Designing a minibinder against an Escherichia coli iron transport protein

The starting design was a helical minibinder of 78 residues, modelled against the periplasmic binding protein of an Escherichia coli iron ABC transporter.

Target sequence: MSLTRRRFTQILASTLFLHHLPSFAQSVKFWASRTLPEAQNITRIVSAGAPADLLLLAVAPEKMVGFSSFDFARQALIPLPEHIRQFPRLGRLAGRASTLSLEGLMALHPDLVVDCGNTDETWISQARQVSEQTQIPWLLLNGKLEQSAEQLTTLGKTLGEEHRAAETSQSRQPLRW

Starting binder sequence: ESLIDALDDEEFERFMNVVFAVGKLKGVSPKEVKKYFKKLKKLSGDDKNDYALNLFKFHVAVLYFPSEEEAKKFLGLD

All structures and binding effects described here were computed, and confirming them would take experiments.

The binder rested mainly on its first and third helices. In helix 1, F15, V18 and V19 covered a nonpolar patch around target P51 and L54, while L25 reached target L152 and A165. In helix 3, F56 met target L54 and F72, and V60 and Y64 lay along the target loop from P79 to P81. Throughout, residues belong to the binder unless marked as the target's.

The mutation Y64V was predicted to be strongly deleterious. The tyrosine had rested against target L80, P81 and L175, whereas the valine variant could not be placed reliably on the target. A short, branched side chain probably could not span this nonpolar surface, and the starting design was retained.

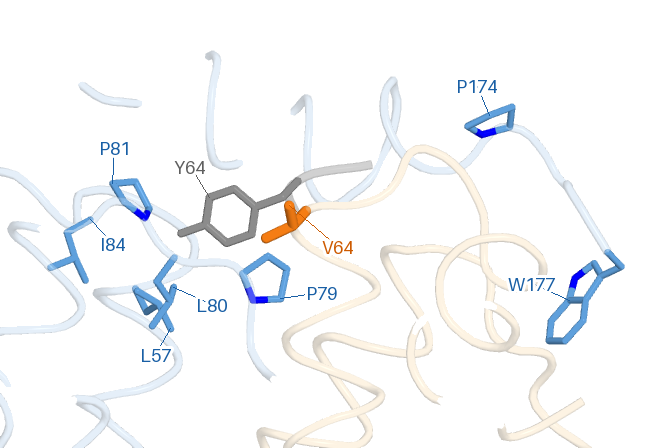
Binder Y64V, with the old side chain in gray, the new in orange, and target residues including L80 and P81 in blue. These views use one predicted model apiece and draw its polar contacts as dashes; the text goes by what most predictions agree on, which may be fewer bonds.

A6S+L75V ranked higher and became the best design so far. In the loop before helix 1, A6 had lacked a stable contact, but serine hydrogen-bonded to target R92 through both backbone and side chain. In helix 4, L75 had only grazed target L77, and valine made no lasting contact. L7 also lost its packing against target A50. The new hydrogen bonds are a plausible source of the gain, although neither mutation was tested alone.

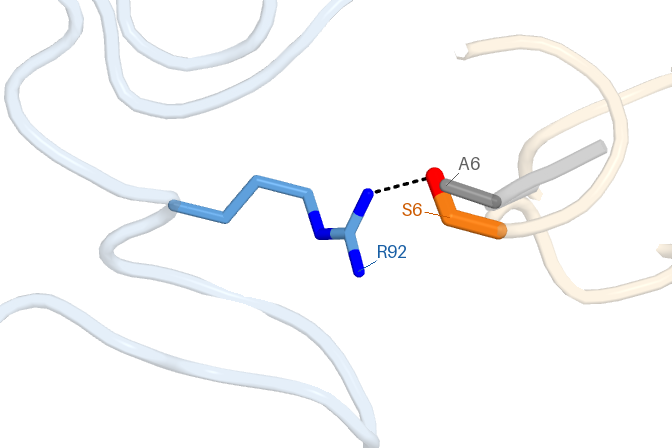
Binder A6S beside target R92.

With V18W, predicted affinity was much lower. Valine had fitted against target P51, L54 and L55. Tryptophan left target L54 and extended to target C116, G143, S148 and Q151, while E11 lost its hydrogen bond to the backbone of target A50. The large ring seems to have disturbed the seating of helix 1, despite reaching more of the target.

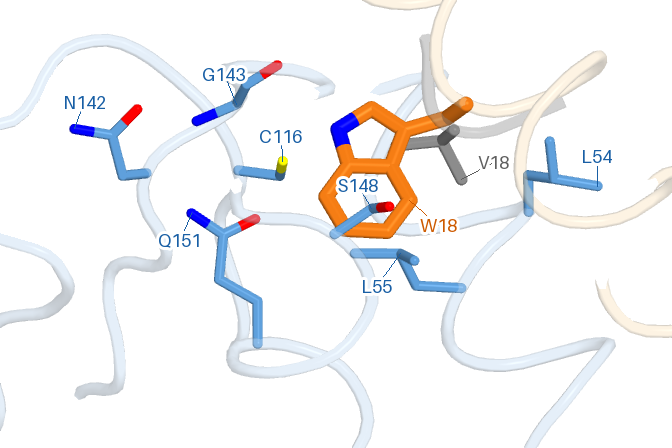
Binder V18W among target L54, L55, C116 and Q151.

With N17R+A61L, the modelled interface deteriorated sharply. N17 in helix 1 had hydrogen-bonded to the backbone of target G143 and touched target L145, while A61 in helix 3 had no consistent partner. The variant had no dependable binding geometry. Either larger side chain might have crowded the interface, but their effects could not be separated.

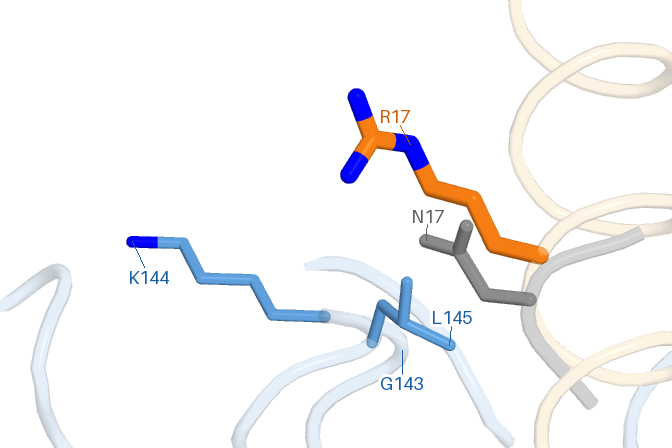
Binder N17R near target G143, K144 and L145.

F56W was expected to reduce affinity. Phenylalanine had contacted target L54 and F72; tryptophan kept the latter but traded the leucine for target F70, Q75 and I78. L63 gained contacts with target L175, but E11 lost those with target A50 and P51, suggesting that extra bulk on helix 3 compromised the fit of helix 1.

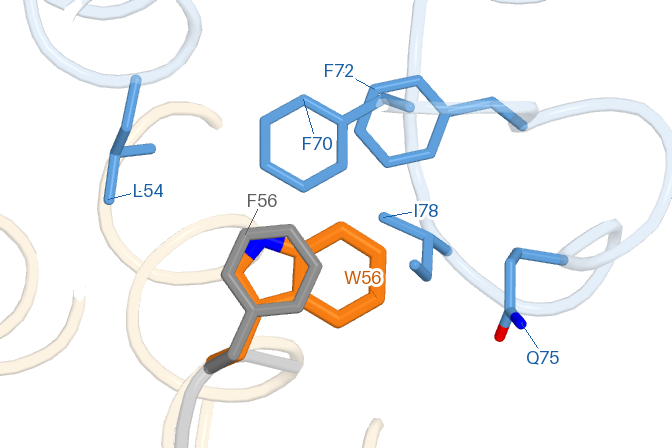
Binder F56W with target L54, F70, F72, Q75 and I78.

D8N+E11P+R14F ranked far lower. Loop residue D8 had only brushed target R96, but in helix 1, E11 had formed a salt bridge with target R92 and a hydrogen bond to the backbone of target A50, and R14 had touched target P51, G117 and G143. No reliable arrangement of the complex emerged. Proline removes the charge needed for that salt bridge and can distort a helix, so it is a plausible cause, though the other mutations may have contributed.

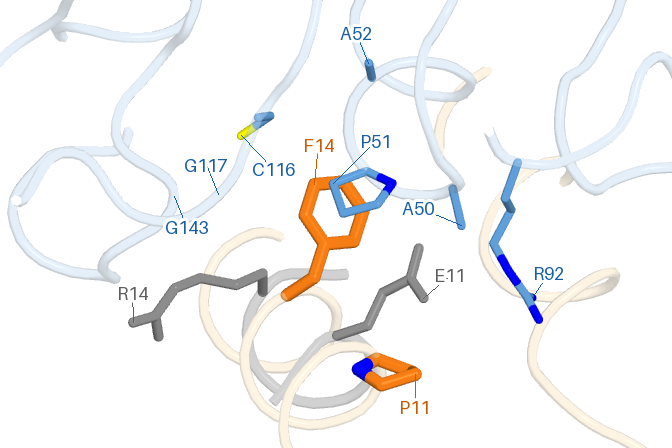
Binder R14F and E11P, laid onto the earlier design's pose, near target A50, P51, R92 and G143.

R14S was predicted to be strongly beneficial and was carried forward. Arginine had lain against target P51, G117 and G143 without forming a salt bridge. Serine still touched target P51 and G143, while A61 now met target P79 and L63 formed a backbone hydrogen bond with target L175. Removing a long, charged side chain with no acidic partner on the target may have let the binder settle more closely.

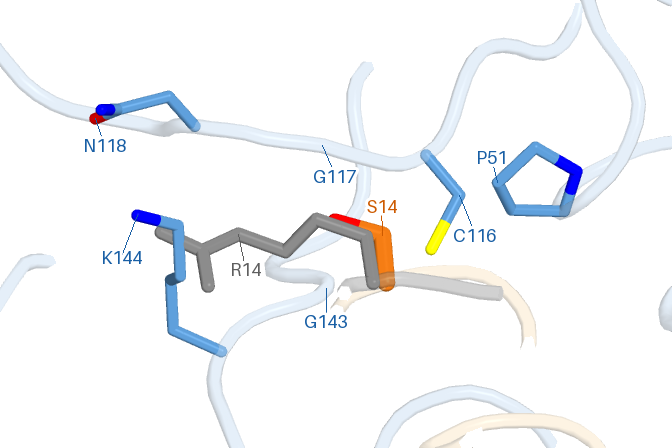
Binder R14S beside target P51, G117 and G143.

F74L was predicted to be neutral and was not kept. In helix 4, phenylalanine had rested on target P79, and leucine met target I78 instead. V60 lost contact with target L80, and A61 with target P79. The aromatic ring at this position appeared to be dispensable.

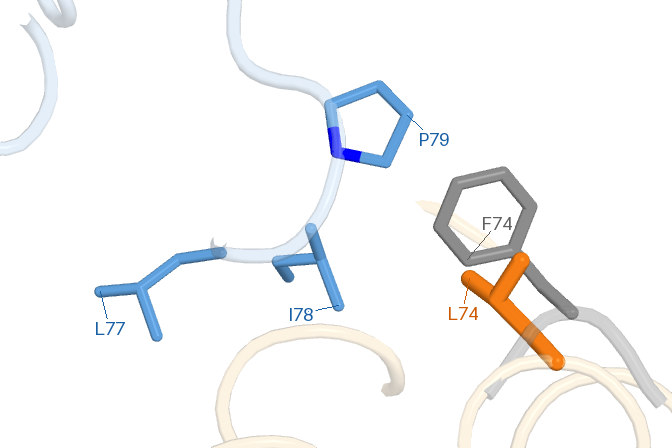
Binder F74L beside target L77, I78 and P79.

S2D left predicted affinity about the same, so the best design so far was unchanged. Neither serine nor aspartate in this terminal loop held a consistent contact with the target, which probably explains why the added charge mattered little. Elsewhere, F56 gained a contact with target I78.

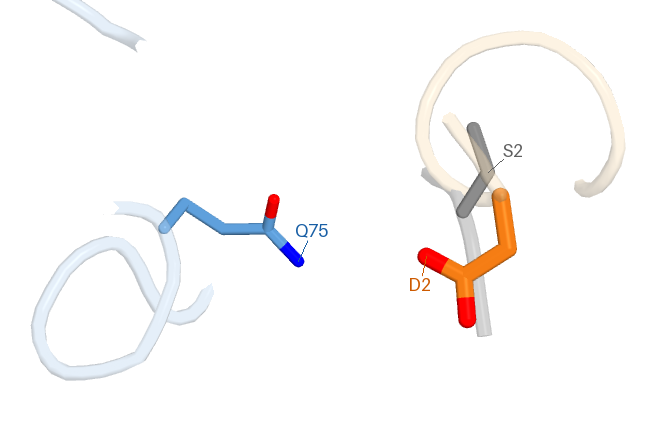
Binder S2D with target Q75.

F15V+F37K+F65D was expected to reduce affinity. F15 had covered target A50, P51, L54 and F70, but valine reached only the first two. In helix 2, lysine at position 37 replaced packing against target E146 with a hydrogen bond to its backbone. In the loop after helix 3, aspartate at position 65 only grazed target P79 and lost the backbone hydrogen bond to target R172. V19 also parted from target L54. Reduced nonpolar coverage is a likely explanation, though it cannot be assigned to one mutation.

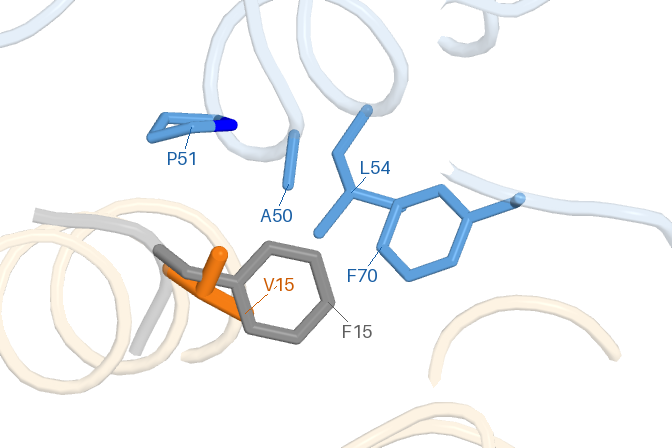
Binder F15V with target A50, P51, L54 and F70.

With Y64F+F65L+F74A, the modelled interface improved, and all three mutations were carried forward. Tyrosine at position 64 had contacted target L80, P81, L175 and W177; phenylalanine kept the first two and exchanged the others for target L57 and I84. L65 preserved the packing against target P79, whereas A74 gave it up and only brushed target L77. K24 gained a contact with target E167, and L63 lost its backbone hydrogen bond. Without its hydroxyl, the ring at position 64 may have suited its nonpolar neighbours better, but that mutation was not tested alone.

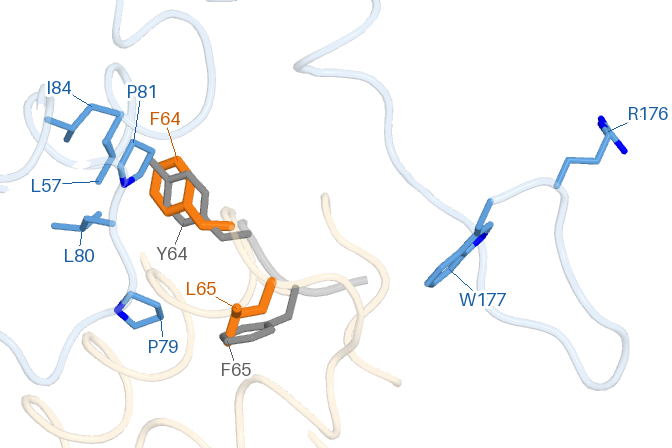
Binder Y64F and F65L among target L57, P79, L80, P81 and I84.

K24H+L25V+F64L ranked lower. In helix 1, K24 had lain against target S148 and E167, while histidine scarcely reached target A149. Valine at position 25 kept most of the leucine's contacts but lost target A166. Leucine at position 64 lost target L57 and I84 and met target W177. Each new side chain had less reach, and any of them could have loosened the packing.

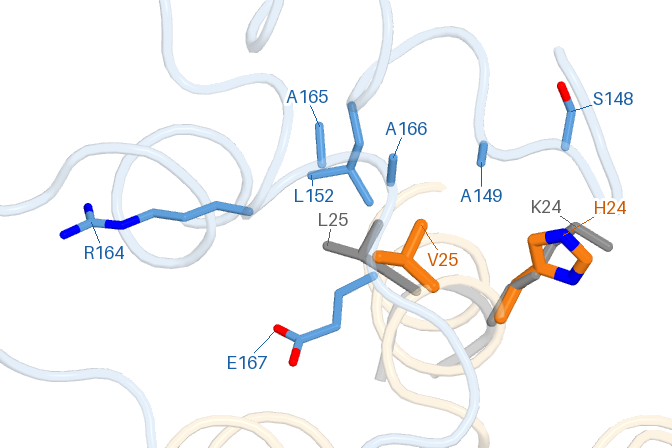
Binder L25V and K24H near target S148, A149, L152, A166 and E167.

V22L+S29M was predicted to be strongly deleterious. V22 in helix 1 had contacted target L54, but leucine met target L152 instead, and the binder shifted on the target. E13 lost a salt bridge with target K144, and the contacts of the first loop rearranged. Loop position 29 had no stable partner before or after, so crowding at position 22 is the likelier cause, although the pair was not separated.

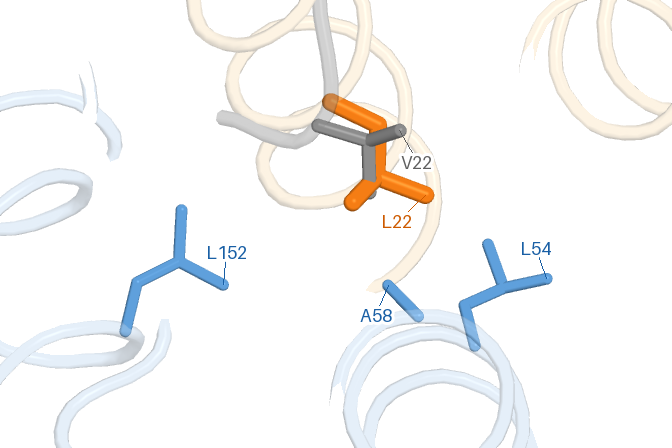
Binder V22L with target L54, A58 and L152.

For L63Q, predicted affinity was lower. This helix 3 leucine had rested against target L57 and A58, and glutamine kept only the alanine. K24 and L25 also lost contacts, with target S148 and E167 respectively. A polar amide was probably a poor match for this nonpolar face of the target helix.

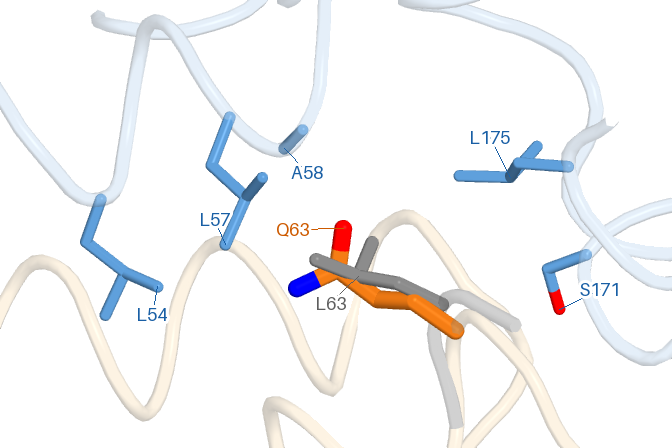
Binder L63Q beside target L54, L57 and A58.

With L3Q+L25A, the modelled interface deteriorated. In the first loop, L3 had lain against target S69 and F70, which glutamine only skimmed. L25 had fitted against target L152, A165, A166 and E167, with a backbone hydrogen bond to target T168, whereas alanine made only glancing contacts there. New hydrogen bonds from E11 and K26 to the target backbone evidently did not compensate. Either lost leucine, or both, may account for the result.

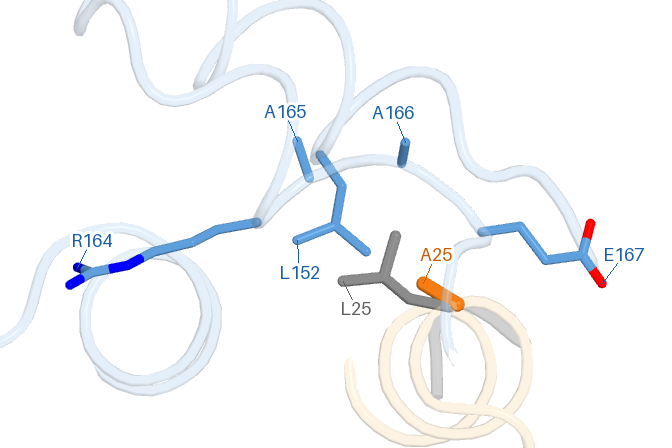
Binder L25A with target L152, A165, A166 and E167.

L7I was predicted to be deleterious. This loop leucine had only grazed target A50 and R92, while isoleucine settled against target A50 and F70. L3 moved from target S69 toward target F72 and Q75, and K24 lost target S148. With contacts both gained and lost, these changes do not clearly explain the outcome.

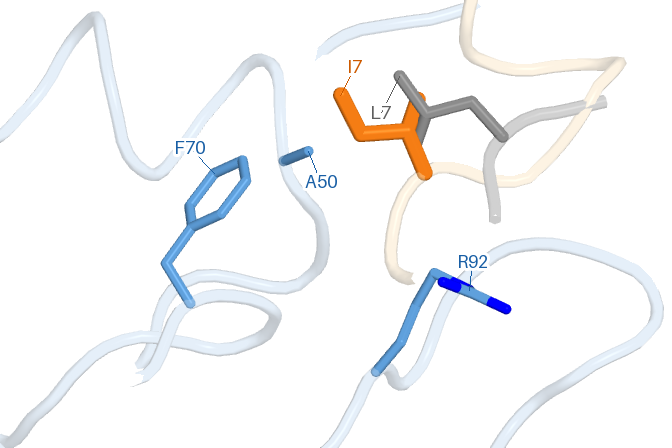
Binder L7I near target A50, F70 and R92.

F64L, now made alone, was expected to reduce affinity. Phenylalanine had contacted target L57, L80, P81 and I84. Leucine kept only target L80 of these and met target I78, L175 and W177, while K57, V60 and A61 each lost a contact. Together with Y64V, this suggests that an aromatic ring here helps seat helix 3.

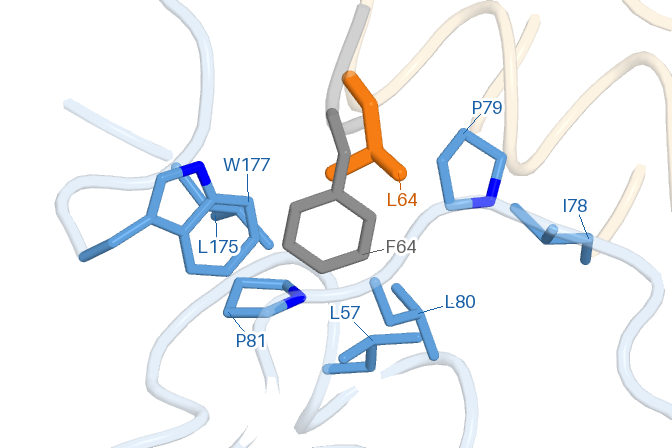
Binder F64L among target L57, I78, L80, P81 and W177.

The best design overall carried A6S+R14S+Y64F+F65L+F74A+L75V. It ranked far higher than the starting design, and its interface was predicted with confidence.

Final binder sequence: ESLIDSLDDEEFESFMNVVFAVGKLKGVSPKEVKKYFKKLKKLSGDDKNDYALNLFKFHVAVLFLPSEEEAKKAVGLD

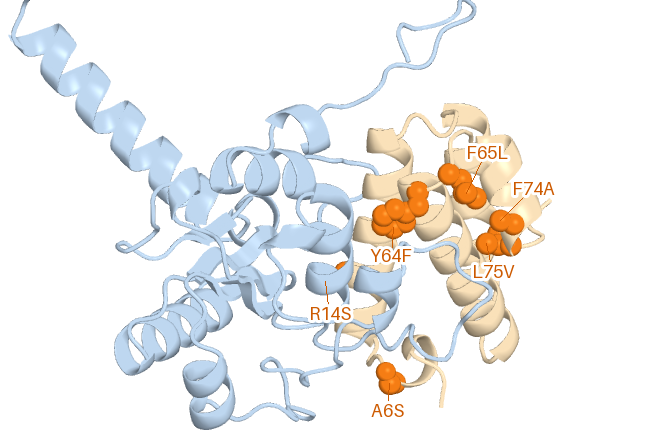
The final complex, with the target in pale blue, the binder in pale orange and side chains that differ from the start as orange spheres.

The predictions favor a binder that covers the nonpolar surface around target P51, L54, L57 and L80 with closely fitted side chains from helices 1 and 3. That means phenylalanine at positions 56 and 64, a small valine at 18 and leucine at 63. Variants with several mutations suggest, less directly, keeping F15, V22 and L25. Among the polar positions, the clearest preference is for a small residue such as serine at 14. The favored design also pairs S6 and E11 with target R92, E10 and E13 with target K144, and N17 with the backbone of target G143. Positions 2 and 74 appear tolerant. The predictions disfavor tryptophan at 18 or 56, an aliphatic residue at 64, a polar one at 63 and isoleucine at 7, and they counsel caution over proline at 11 or added bulk at 14, 17, 22 and 61.